User: An antibody Fv sits on a YCII-related domain-containing protein from Fundidesulfovibrio. What kind of surface does it cover? The sequences are below, numbered sequentially along each chain.
Target: MQADQTYLMLFEPNRPDFLQTMTDEERSVMTAHGAHCRELAAQGRVVLLGVCTDGAYGVLVFRAQSPEESRAFFEADPAVRAGIVTPRLHPFQVAMP
Starting binder: VH: QVQLVQSGAEVKKPGSSVKVSCKASGGTSITHGLSWVRQAPGQGLEWMGWILTFFDVANYAQKFQGRVIITADESSNTAYMELNSLKSEDTAVYYCAKNHYKKIKKKNNNGLEMKSIWGQGTMVTVSS VL: DIVLTQTPLSLPVSLGDQASISCRSSQSLQNKYGITYLHWYLQKPGQSPKLLIYKVSNRASGVPDRFSGSGSGTDFTLKISRVEAEDLGVYFCSQETETMQLTFGAGTKLELK

A model of the two together, with the target as the first chain:
């Protein structure tokens, strides 16, 4: 059994004031995005899930067994697929809880 | 028709709690930017907080921090506001409200039109 | 944090008058993208607030063109060119911060002399 590695995912909205000006279509995509993140959390793989309240980033710190697995998660993300957020994925180490 | 429909009026004793519901219907969703605002009789509007339902993240006005809990149930398209440790000065009409934007097509094809949708209000009366 | 001060608090008018309502903010409302989320609402007795003007000067759908909004920075104005009976009620300015927190002015009651 190989130990999981930790990754940081940042979701940057693709336009200014996204949270303040979200359209109905974008809201539907973000609902699916939330469900996608919750599915990963249900597997016990989420270290932290959050959102900057000024809309700068969504933040997900999670575990995966390989870089390929970590990329597969964000490539399947409905918000990434719809092009309303840009994902940035980095290997990550938690310094404090 | 897009609507926010709130639960009915409540009469409460000091020290108790109230939980007001707000159900979205007519093709709208509670998934972002839904706020709770109250209005005491003869007074102005007071923001209490908002919720981003896709992450279950709520933000509260400092005055209500520690007494208010805003939650949502996406499966029923319903948001809730719970106010604890009620006092007589909490007597007010409580509104849920959301702003949302709709693309408007025009020659330049880039405009967003704001819509503001308010529930009908829920009177909460706190008295002995 | 942000305070919106409306003047006047009561504005008696005759029908057909021009009316002007001021909203002043304790600090600039322009965000880092140069956008100002300053809105105007009308609340009639027994009703929920209704949006009139959004982002300083944009009329909401269905709002007559006798309503106009203007201003920048800290000073904003709502004007009604010819007051009609349906315009009576309480007018609120409101602003939205970058964290989507809302602030409301105390209101201006537009009423008949």
């Amino acid at each position: 059994m190989q130990a999981d590695q930790t990754y940081l995912m940042l979701f940057e909205p693709n336009r200014p004031d996204f949270l303040q000006t979200m359209t109905d279509e974008e809201r539907s995509v973000m609902t699916a995005h939330g469900a996608h993140c919750r599915e990963l959390a249900a597997q016990g793989r989420v270290v932290l899930l959050g959102v900057c309240t000024d809309g700068a980033y969504g933040v997900l710190v999670f575990r995966a067994q390989s870089p390929e697995e970590s990329r597969a998660f964000f490539e399947a993300d409905p918000a990434v697929r719809a092009g309303i957020v840009t994902p940035r994925l980095h290997p990550f180490q938690v310094a404090m809880p | 028709q897009v609507q926010l429909v709130q639960s009915g009026a409540e009469v409460k004793k000091p020290g108790s709690s109230v939980k007001v519901s707000c159900k979205a219907s007519g093709g709208t969703s509670i998934t972002h930017g839904l706020s709770w605002v109250r209005q005491a009789p003869g007074q102005g509007l007071e923001w209490m907080g908002w919720i981003l339902t896709f992450f279950d993240v709520a933000n509260y006005a400092q005055k209500f921090q520690g007494r208010v809990i805003i939650t949502a149930d996406e499966s029923s398209n319903t948001a809730y506001m719970e106010l604890n440790s009620l006092k007589s000065e909490d007597t007010a009409v409580y509104y849920c409200a959301k702003n949302h934007y709709k693309k408007i097509k025009k020659k330049n094809n880039n405009g967003l039109e704001m819509k503001s949708i308010w529930g009908q209000g829920t009177m909460v009366t706190v008295s002995s | 944090d942000i305070v919106l001060t409306q003047t006047p608090l009561s504005l008696p008018v005759s029908l057909g008058d021009q009316a002007s309502i001021s909203c002043r903010s304790s600090q600039s409302l322009q965000n880092k993208y140069g956008i100002t989320y300053l809105h105007w609402y009308l609340q009639k007795p027994g009703q929920s607030p209704k949006l009139l003007i959004y982002k300083v000067s944009n009329r909401a759908s269905g709002v007559p063109d006798r309503f106009s909004g203007s201003g920048s920075g800290t000073d904003f104005t709502l004007k009604i060119s010819r007051v009609e009976a349906e315009d009576l009620g309480v007018y609120f300015c409101s602003q939205e911060t970058e964290t989507m927190q809302l602030t409301f002015g105390a209101g201006t009651k537009l009423e008949l002399k």

Reply: It covers a mixed surface of helix, strand and loop. HC lies mainly over a greasy stretch, with L19, M22 and M30 on helices or a nearby loop and L49 and V51 on strands. Polar and charged residues border it: H33, R27 and R38. LC sits mostly over P16, D17, Q20, T53 and D54. The structures and the binding effects discussed here all come from modelling, and no experiment has tested them.

User: Trial 1 makes two changes, HC F54→Y and HC Y101→R. In CDR-H2, F54 packs against the target's M22 and M30, and its backbone H-bonds to R38. In CDR-H3, Y101 lies against Q20 and T21. What's the verdict on the pair?

Reply: Unfavourable, with weaker predicted binding, so the start remains the running best. Y54 keeps M30 and the backbone H-bond but loses M22. R101 still covers Q20 and T21, and its side chain adds an H-bond to the backbone of Q20. LC Y37 also loses T21. A hydroxyl at HC 54 may suit the greasy methionines poorly, but the trial can't separate the two changes.

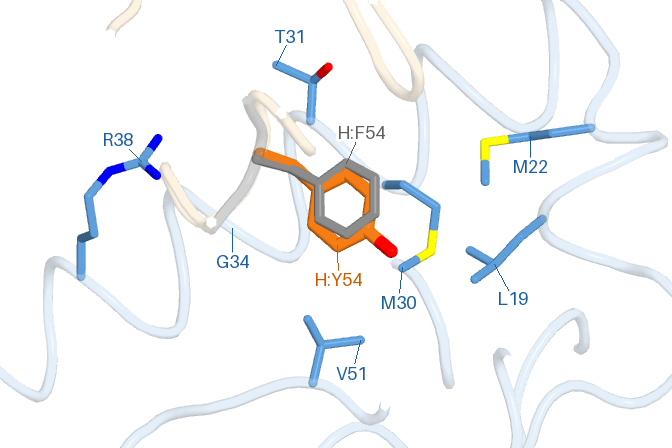
HC F54→Y with the target's M22, M30 and R38 nearby; the old side chain is gray, the new one orange and the target's residues blue. In every panel, a dashed line is a polar contact in that particular model; some don't hold up in repeat predictions, and the text doesn't count them.

User: Trial 2 is LC E98→L, in CDR-L3. E98 sits near the target's D54, so two negative charges face each other. In the computational model, does the change tighten or loosen the complex?

Reply: It loosens the modelled complex, and E98 stays. The model doesn't place L98 in any dependable contact. Removing a like charge might have been expected to help, so the contacts leave this result unexplained.

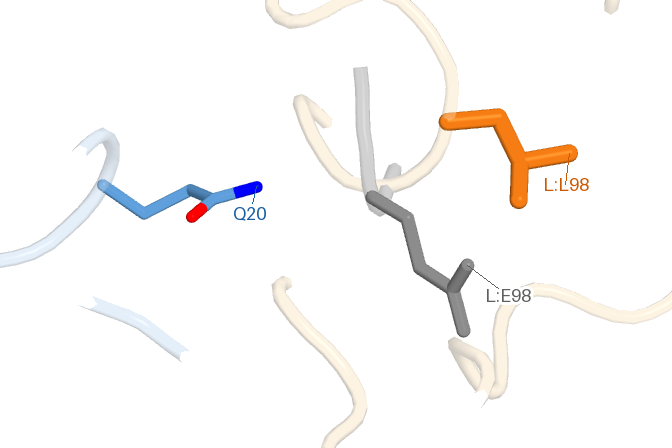
LC E98→L, drawn with the target's Q20.

User: Trial 3 is HC F55→Y, in CDR-H2. F55 packs against the target's H33, L49 and V51. What does the change do to the strength of the complex?

Reply: The prediction is that it strengthens it, so Y55 joins the running best. Y55 keeps all three neighbours, reaches G50 and gains an H-bond to H33. HC T31 loses its packing on R27. The likely reason is that the added hydroxyl finds a polar partner while the ring keeps its greasy contacts.

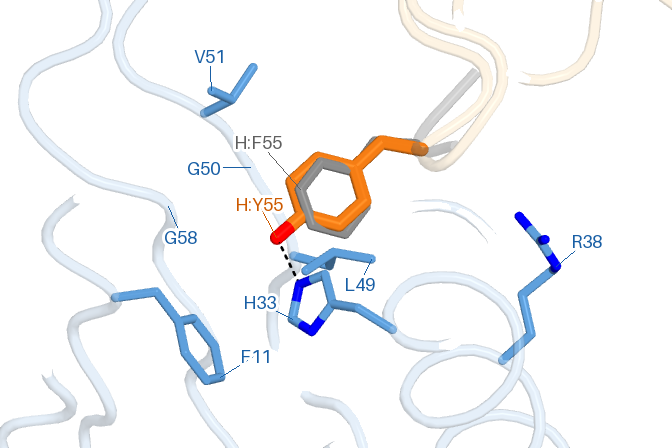
HC F55→Y among the target's H33, L49, G50 and V51.

User: Trial 4 pairs HC L52→N with LC Y37→V. In CDR-H2, L52 packs against the target's V51. In CDR-L1, Y37 H-bonds to D17 and lies against D17, Q20 and T21. What's the verdict on this pair?

Reply: Unfavourable, with weaker predicted binding; neither change is kept. N52 has no steady contact, and V37 only grazes Q20. There are new salt bridges, from HC K98 to D24 and from LC K32 to D54, but the one between HC E74 and R38 disappears, as does LC N31's H-bond to D17. The lost packing at both changed positions probably matters, though their shares can't be told apart.

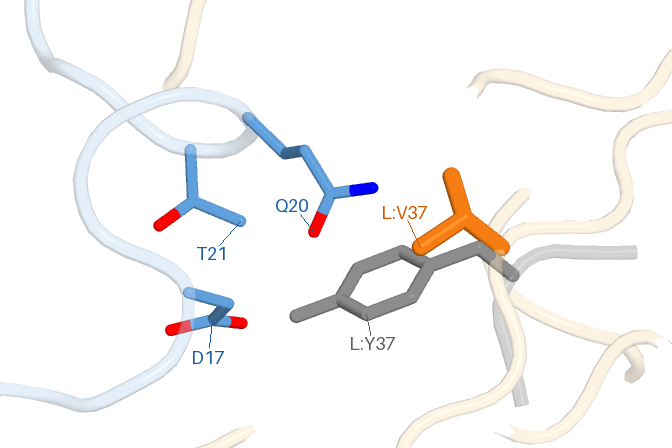
LC Y37→V beside the target's D17, Q20 and T21.

User: Trial 5 pairs HC Y101→H with LC Y33→H. In the running best, Y101 packs against the target's T21 and shares a backbone-to-backbone H-bond with M22. LC Y33, in CDR-L1, packs against P16 and D17. Does the pair tighten or loosen the modelled complex?

Reply: It tightens the modelled complex, and both histidines are carried forward. Locally, though, contacts shrink: H101 keeps T21 without the M22 H-bond, and LC H33 keeps only P16. Elsewhere, HC T53's backbone gains an H-bond to R38 and HC F54 reaches L19, while HC N99's backbone loses its H-bond to R27. The gains around CDR-H2 may contribute, but the histidines' own contacts don't explain the result.

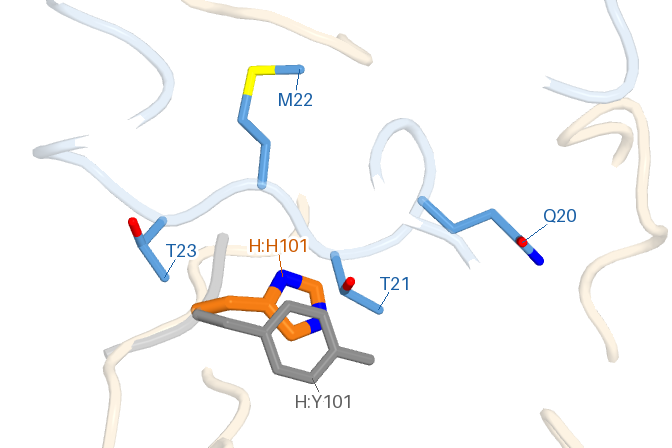
HC Y101→H near the target's Q20, T21 and M22.

User: Trial 6 is LC I35→Y, in CDR-L1. I35 only grazes the target's D17. What does the change do to the strength of the complex?

Reply: Nothing notable is predicted, and I35 stays in the running best. Y35 makes slight contact with P16 and D17, while HC F54 loses L19. The position is probably too peripheral for a larger ring to gain much.

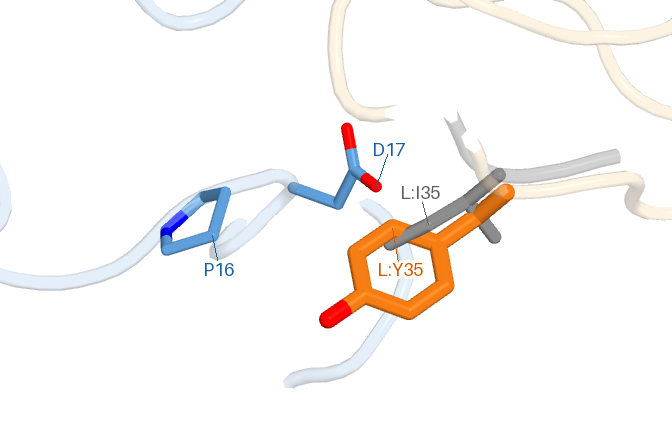
LC I35→Y with the target's P16 and D17.

User: Trial 7 pairs HC H32→G with LC H33→Y. In CDR-H1, H32 packs against the target's L19, M22 and R27. LC H33 packs against P16. What's the verdict?

Reply: Neutral. Predicted binding is about the same, so the running best doesn't change. G32 keeps only faint contact with M22 and R27, while LC Y33 regains D17. HC T31 gains a backbone H-bond to R27, plus packing and an H-bond with the target's own T31; HC W50 loses T53. These gains and losses may roughly cancel.

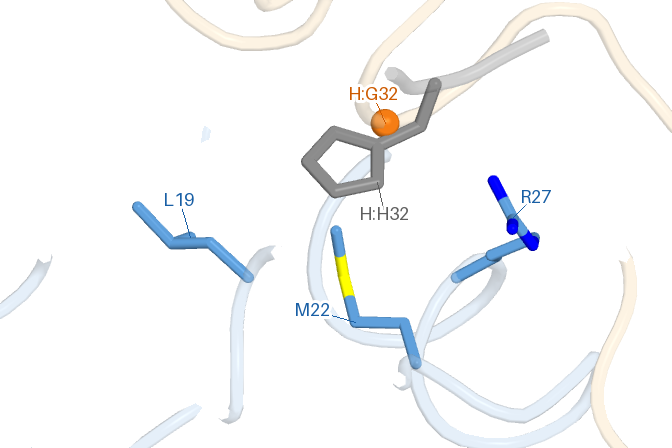
HC H32→G facing the target's L19, M22 and R27.

User: Trial 8 pairs HC D56→E with LC M100→H. In CDR-H2, D56 has only slight contact with the target's R38. In CDR-L3, M100 packs against L19 and Q20. Does this tighten or loosen the modelled complex?

Reply: It loosens the modelled complex, and both original residues stay. E56 has no steady contact, and LC H100 packs against T53 instead of L19 and Q20. LC K32 gains a salt bridge with D54, but HC W50 loses T53, HC T53 loses its backbone H-bond to R38, and LC T99 loses D54. Giving up a greasy side chain's contact with L19 is a plausible cost, though the two changes came together.

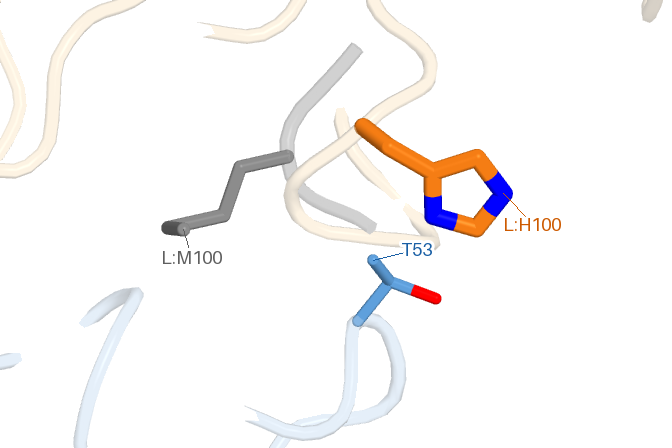
LC M100→H near the target's T53, with the old binder laid onto the new pose.

User: Trial 9 is LC Y37→G, on its own this time. Y37 H-bonds to the target's D17 and packs against D17, Q20 and T21. What does the change do to the strength of the complex?

Reply: The prediction is that it weakens it, so Y37 stays. G37 has no steady contact. HC L52 picks up L19, but HC F54 loses L19 and HC W50 loses T53. Glycine has no side chain to replace tyrosine's packing and H-bond, which probably accounts for much of the loss.

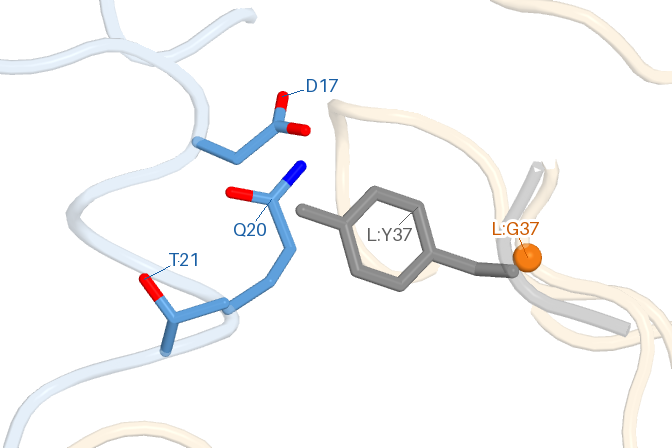
LC Y37→G beside the target's D17, Q20 and T21.

User: Trial 10 pairs HC H32→P with HC Y55→F. H32 packs against the target's L19, M22 and R27. Y55 H-bonds to H33 and packs against H33, L49, G50 and V51. What's the verdict?

Reply: Unfavourable, with weaker predicted binding; the running best keeps H32 and Y55. P32 holds only M22. F55 packs against H33, C37 and L49 but has no H-bond, and HC F54 loses L19. Losing the tyrosine hydroxyl fits the pattern of trial 3, but P32 may share the blame.

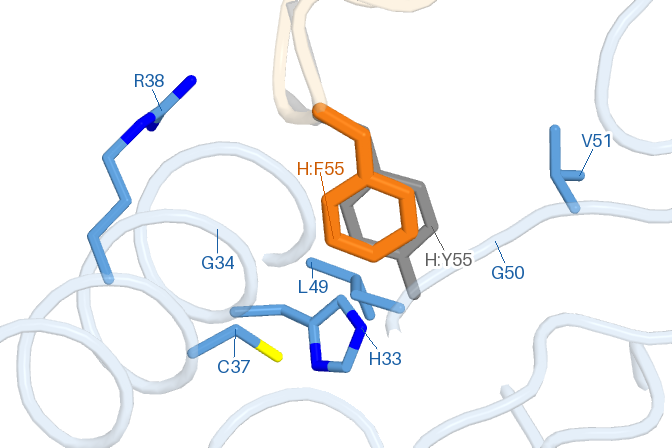
HC Y55→F with the target's H33, C37, L49, G50 and V51.

User: Trial 11 is HC Y55→D. The same tyrosine, with its H-bond to the target's H33 and its packing on H33, L49, G50 and V51, gives way to a short acid. Does that tighten or loosen the modelled complex?

Reply: It loosens it by a large margin in the model, and Y55 stays. D55 makes only slight contact with R38, L49, G50 and V51. The H-bond to H33 is gone, and HC F54 loses L19. A small, charged side chain probably can't replace a broad ring on this largely greasy patch, even with R38 close by.

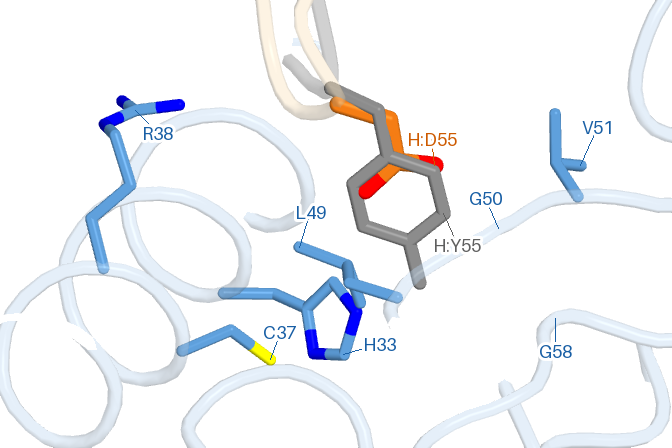
HC Y55→D among the target's H33, R38, L49, G50 and V51.

User: Trial 12 pairs HC H32→G, seen in trial 7 with a different partner, with LC T97→D. H32 packs against the target's L19, M22 and R27. In CDR-L3, T97's backbone H-bonds to Q20. What does the pair do to the strength of the complex?

Reply: The prediction is that it strengthens it, and both changes join the running best. G32 only grazes M22 and R27, and D97 only grazes Q20, without the backbone H-bond. HC F54 gains M22. That one gain hardly explains the result. Trial 7 hints that D97 matters, since G32 came out neutral there, but no trial tests D97 alone.

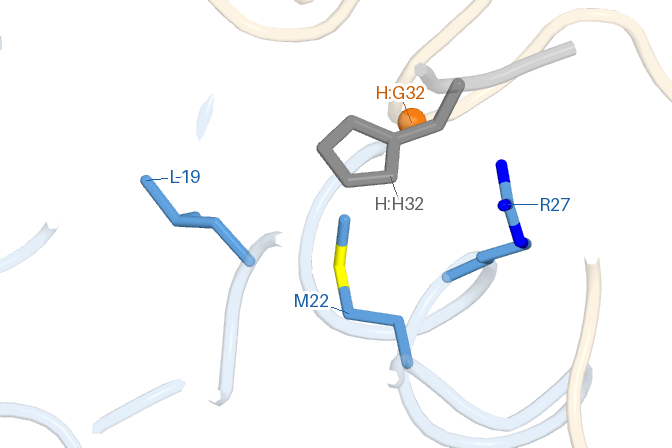
HC H32→G with the target's L19, M22 and R27.

User: Trial 13 is HC Y55→R. Y55 still H-bonds to the target's H33 and packs against H33, L49, G50 and V51. What's the verdict on a long, positive side chain there?

Reply: Unfavourable, with weaker predicted binding, so Y55 stays. R55 keeps the H-bond to H33, adds a side-chain H-bond to the backbone of G50, and still packs against L49, G50 and V51. It loses its packing on H33. A positive charge may sit badly beside greasy L49 and V51, whatever the H-bonds offer.

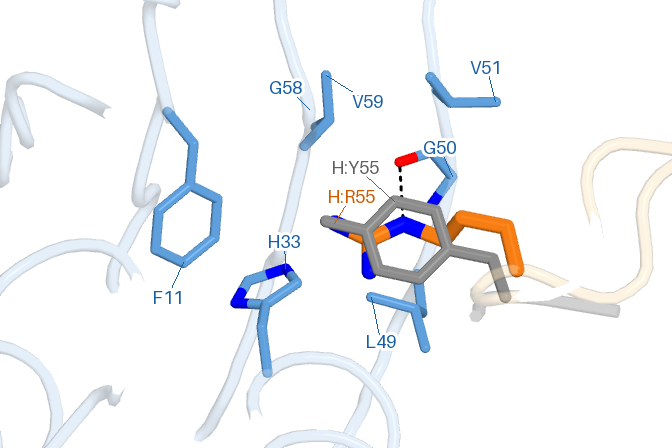
HC Y55→R near the target's H33, L49, G50 and V51.

User: Trial 14 is LC E98→N. In the running best, E98 lightly touches the target's T53 and D54. Does the change tighten or loosen the modelled complex?

Reply: It loosens the modelled complex, and E98 stays again. N98 has the same faint contacts, and HC L52 even gains L19. Nothing in the contacts explains the loss.

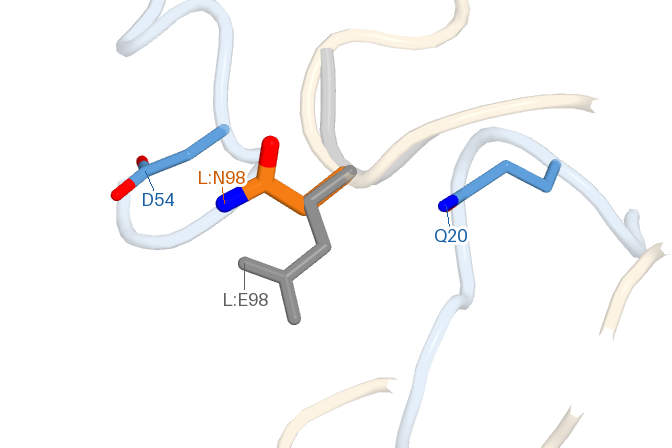
LC E98→N with the target's Q20 and D54.

User: Trial 15 is HC Y55→E. This acid is longer than the aspartate of trial 11, and it replaces the same H-bond to the target's H33 and the same packing on H33, L49, G50 and V51. What does it do to the strength of the complex?

Reply: The prediction is that it weakens it greatly, and Y55 stays. E55 keeps the H-bond to H33 but loses all the packing, and HC F54 loses L19. The H-bond alone is apparently not enough; this patch also seems to need an uncharged ring.

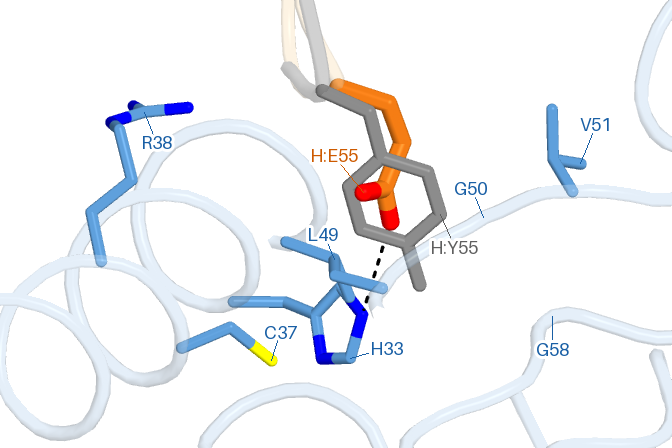
HC Y55→E among the target's H33, L49, G50 and V51.

User: Trial 16 pairs HC T31→S with LC I35→L. HC T31 H-bonds to R27 through its backbone, packs against R27 and the target's T31, and H-bonds to that T31. LC I35 just grazes D17. What's the verdict?

Reply: Neutral. Predicted binding is about the same, and the running best is unchanged. HC S31 keeps only the H-bond to the target's T31, LC L35 still grazes D17, and HC L112 gains T21. Serine retains a hydroxyl and leucine is as greasy as isoleucine, so a small effect is reasonable.

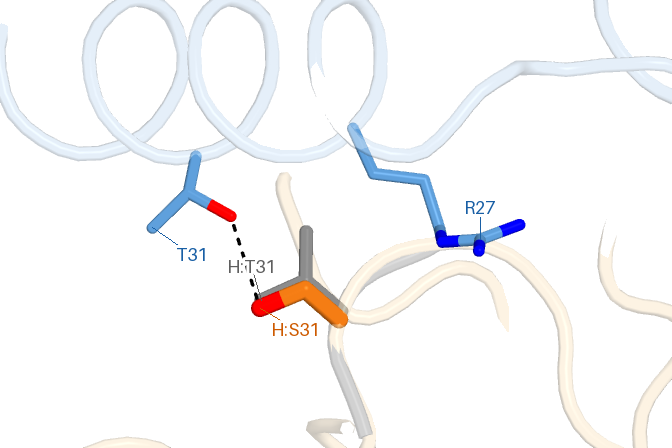
HC T31→S facing the target's R27 and T31.

User: Trial 17 is HC F54→M. F54 now packs against the target's L19, M22 and M30, with its backbone H-bond to R38. Does methionine tighten or loosen the modelled complex?

Reply: It loosens the modelled complex, so F54 stays. M54 keeps M22, M30 and the backbone H-bond but loses L19, and HC Y55 loses G50. Methionine is greasy too, so the difference probably lies in the aromatic ring's broader face.

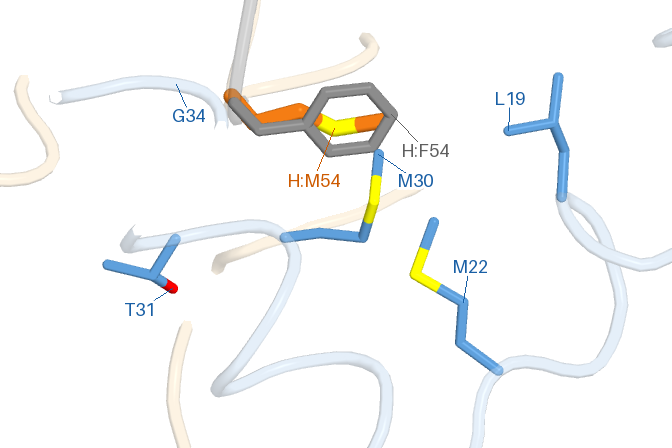
HC F54→M with the target's L19, M22 and M30.

User: Which design stands at the end?

Reply: The design from trial 12 is the overall best, with predicted binding far stronger than the start's. It carries HC H32→G, F55→Y and Y101→H, and LC Y33→H and T97→D.
Final binder: VH: QVQLVQSGAEVKKPGSSVKVSCKASGGTSITGGLSWVRQAPGQGLEWMGWILTFYDVANYAQKFQGRVIITADESSNTAYMELNSLKSEDTAVYYCAKNHHKKIKKKNNNGLEMKSIWGQGTMVTVSS VL: DIVLTQTPLSLPVSLGDQASISCRSSQSLQNKHGITYLHWYLQKPGQSPKLLIYKVSNRASGVPDRFSGSGSGTDFTLKISRVEAEDLGVYFCSQEDETMQLTFGAGTKLELK

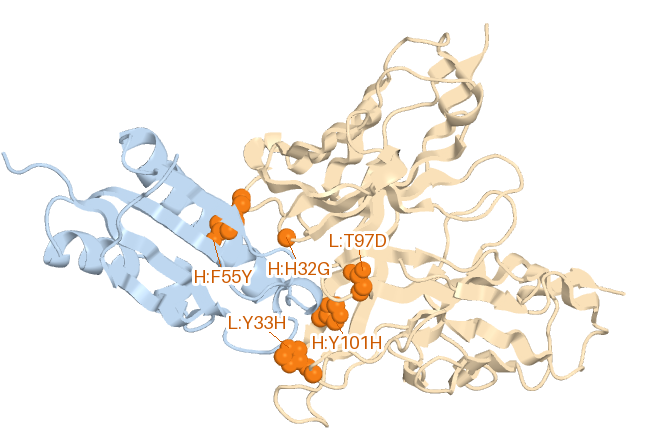
The whole final complex, with the target pale blue, the binder pale orange and the side chains that differ from the start as orange spheres.

User: So what does this target want from a binder?

Reply: The predictions favor a tyrosine at HC 55, where a ring covers L49 and V51 and a hydroxyl meets H33. Phenylalanine lacks the H-bond, arginine is predicted weaker, and the acids are much the worst, so avoid charge there. At HC 54 they favor phenylalanine against L19, M22 and M30: methionine alone is predicted weaker, as is tyrosine in a pair.

On the LC side, they favor keeping Y37 for D17, Q20 and T21, since glycine alone loses predicted strength and valine does so in a pair. E98 is also worth keeping, for reasons the contacts don't show. M100 looks useful against L19 and Q20, but its only replacement was tested alongside another change.

Some positions look forgiving. LC 35 accepts tyrosine alone, and leucine in a pair, with little predicted effect, and HC 31 appears to tolerate serine. Glycine at HC 32 appears in one neutral pair and one favourable pair, while proline appears in a losing one. The histidines at HC 101 and LC 33, and the aspartate at LC 97, also arrived in favourable pairs, so their separate value remains open.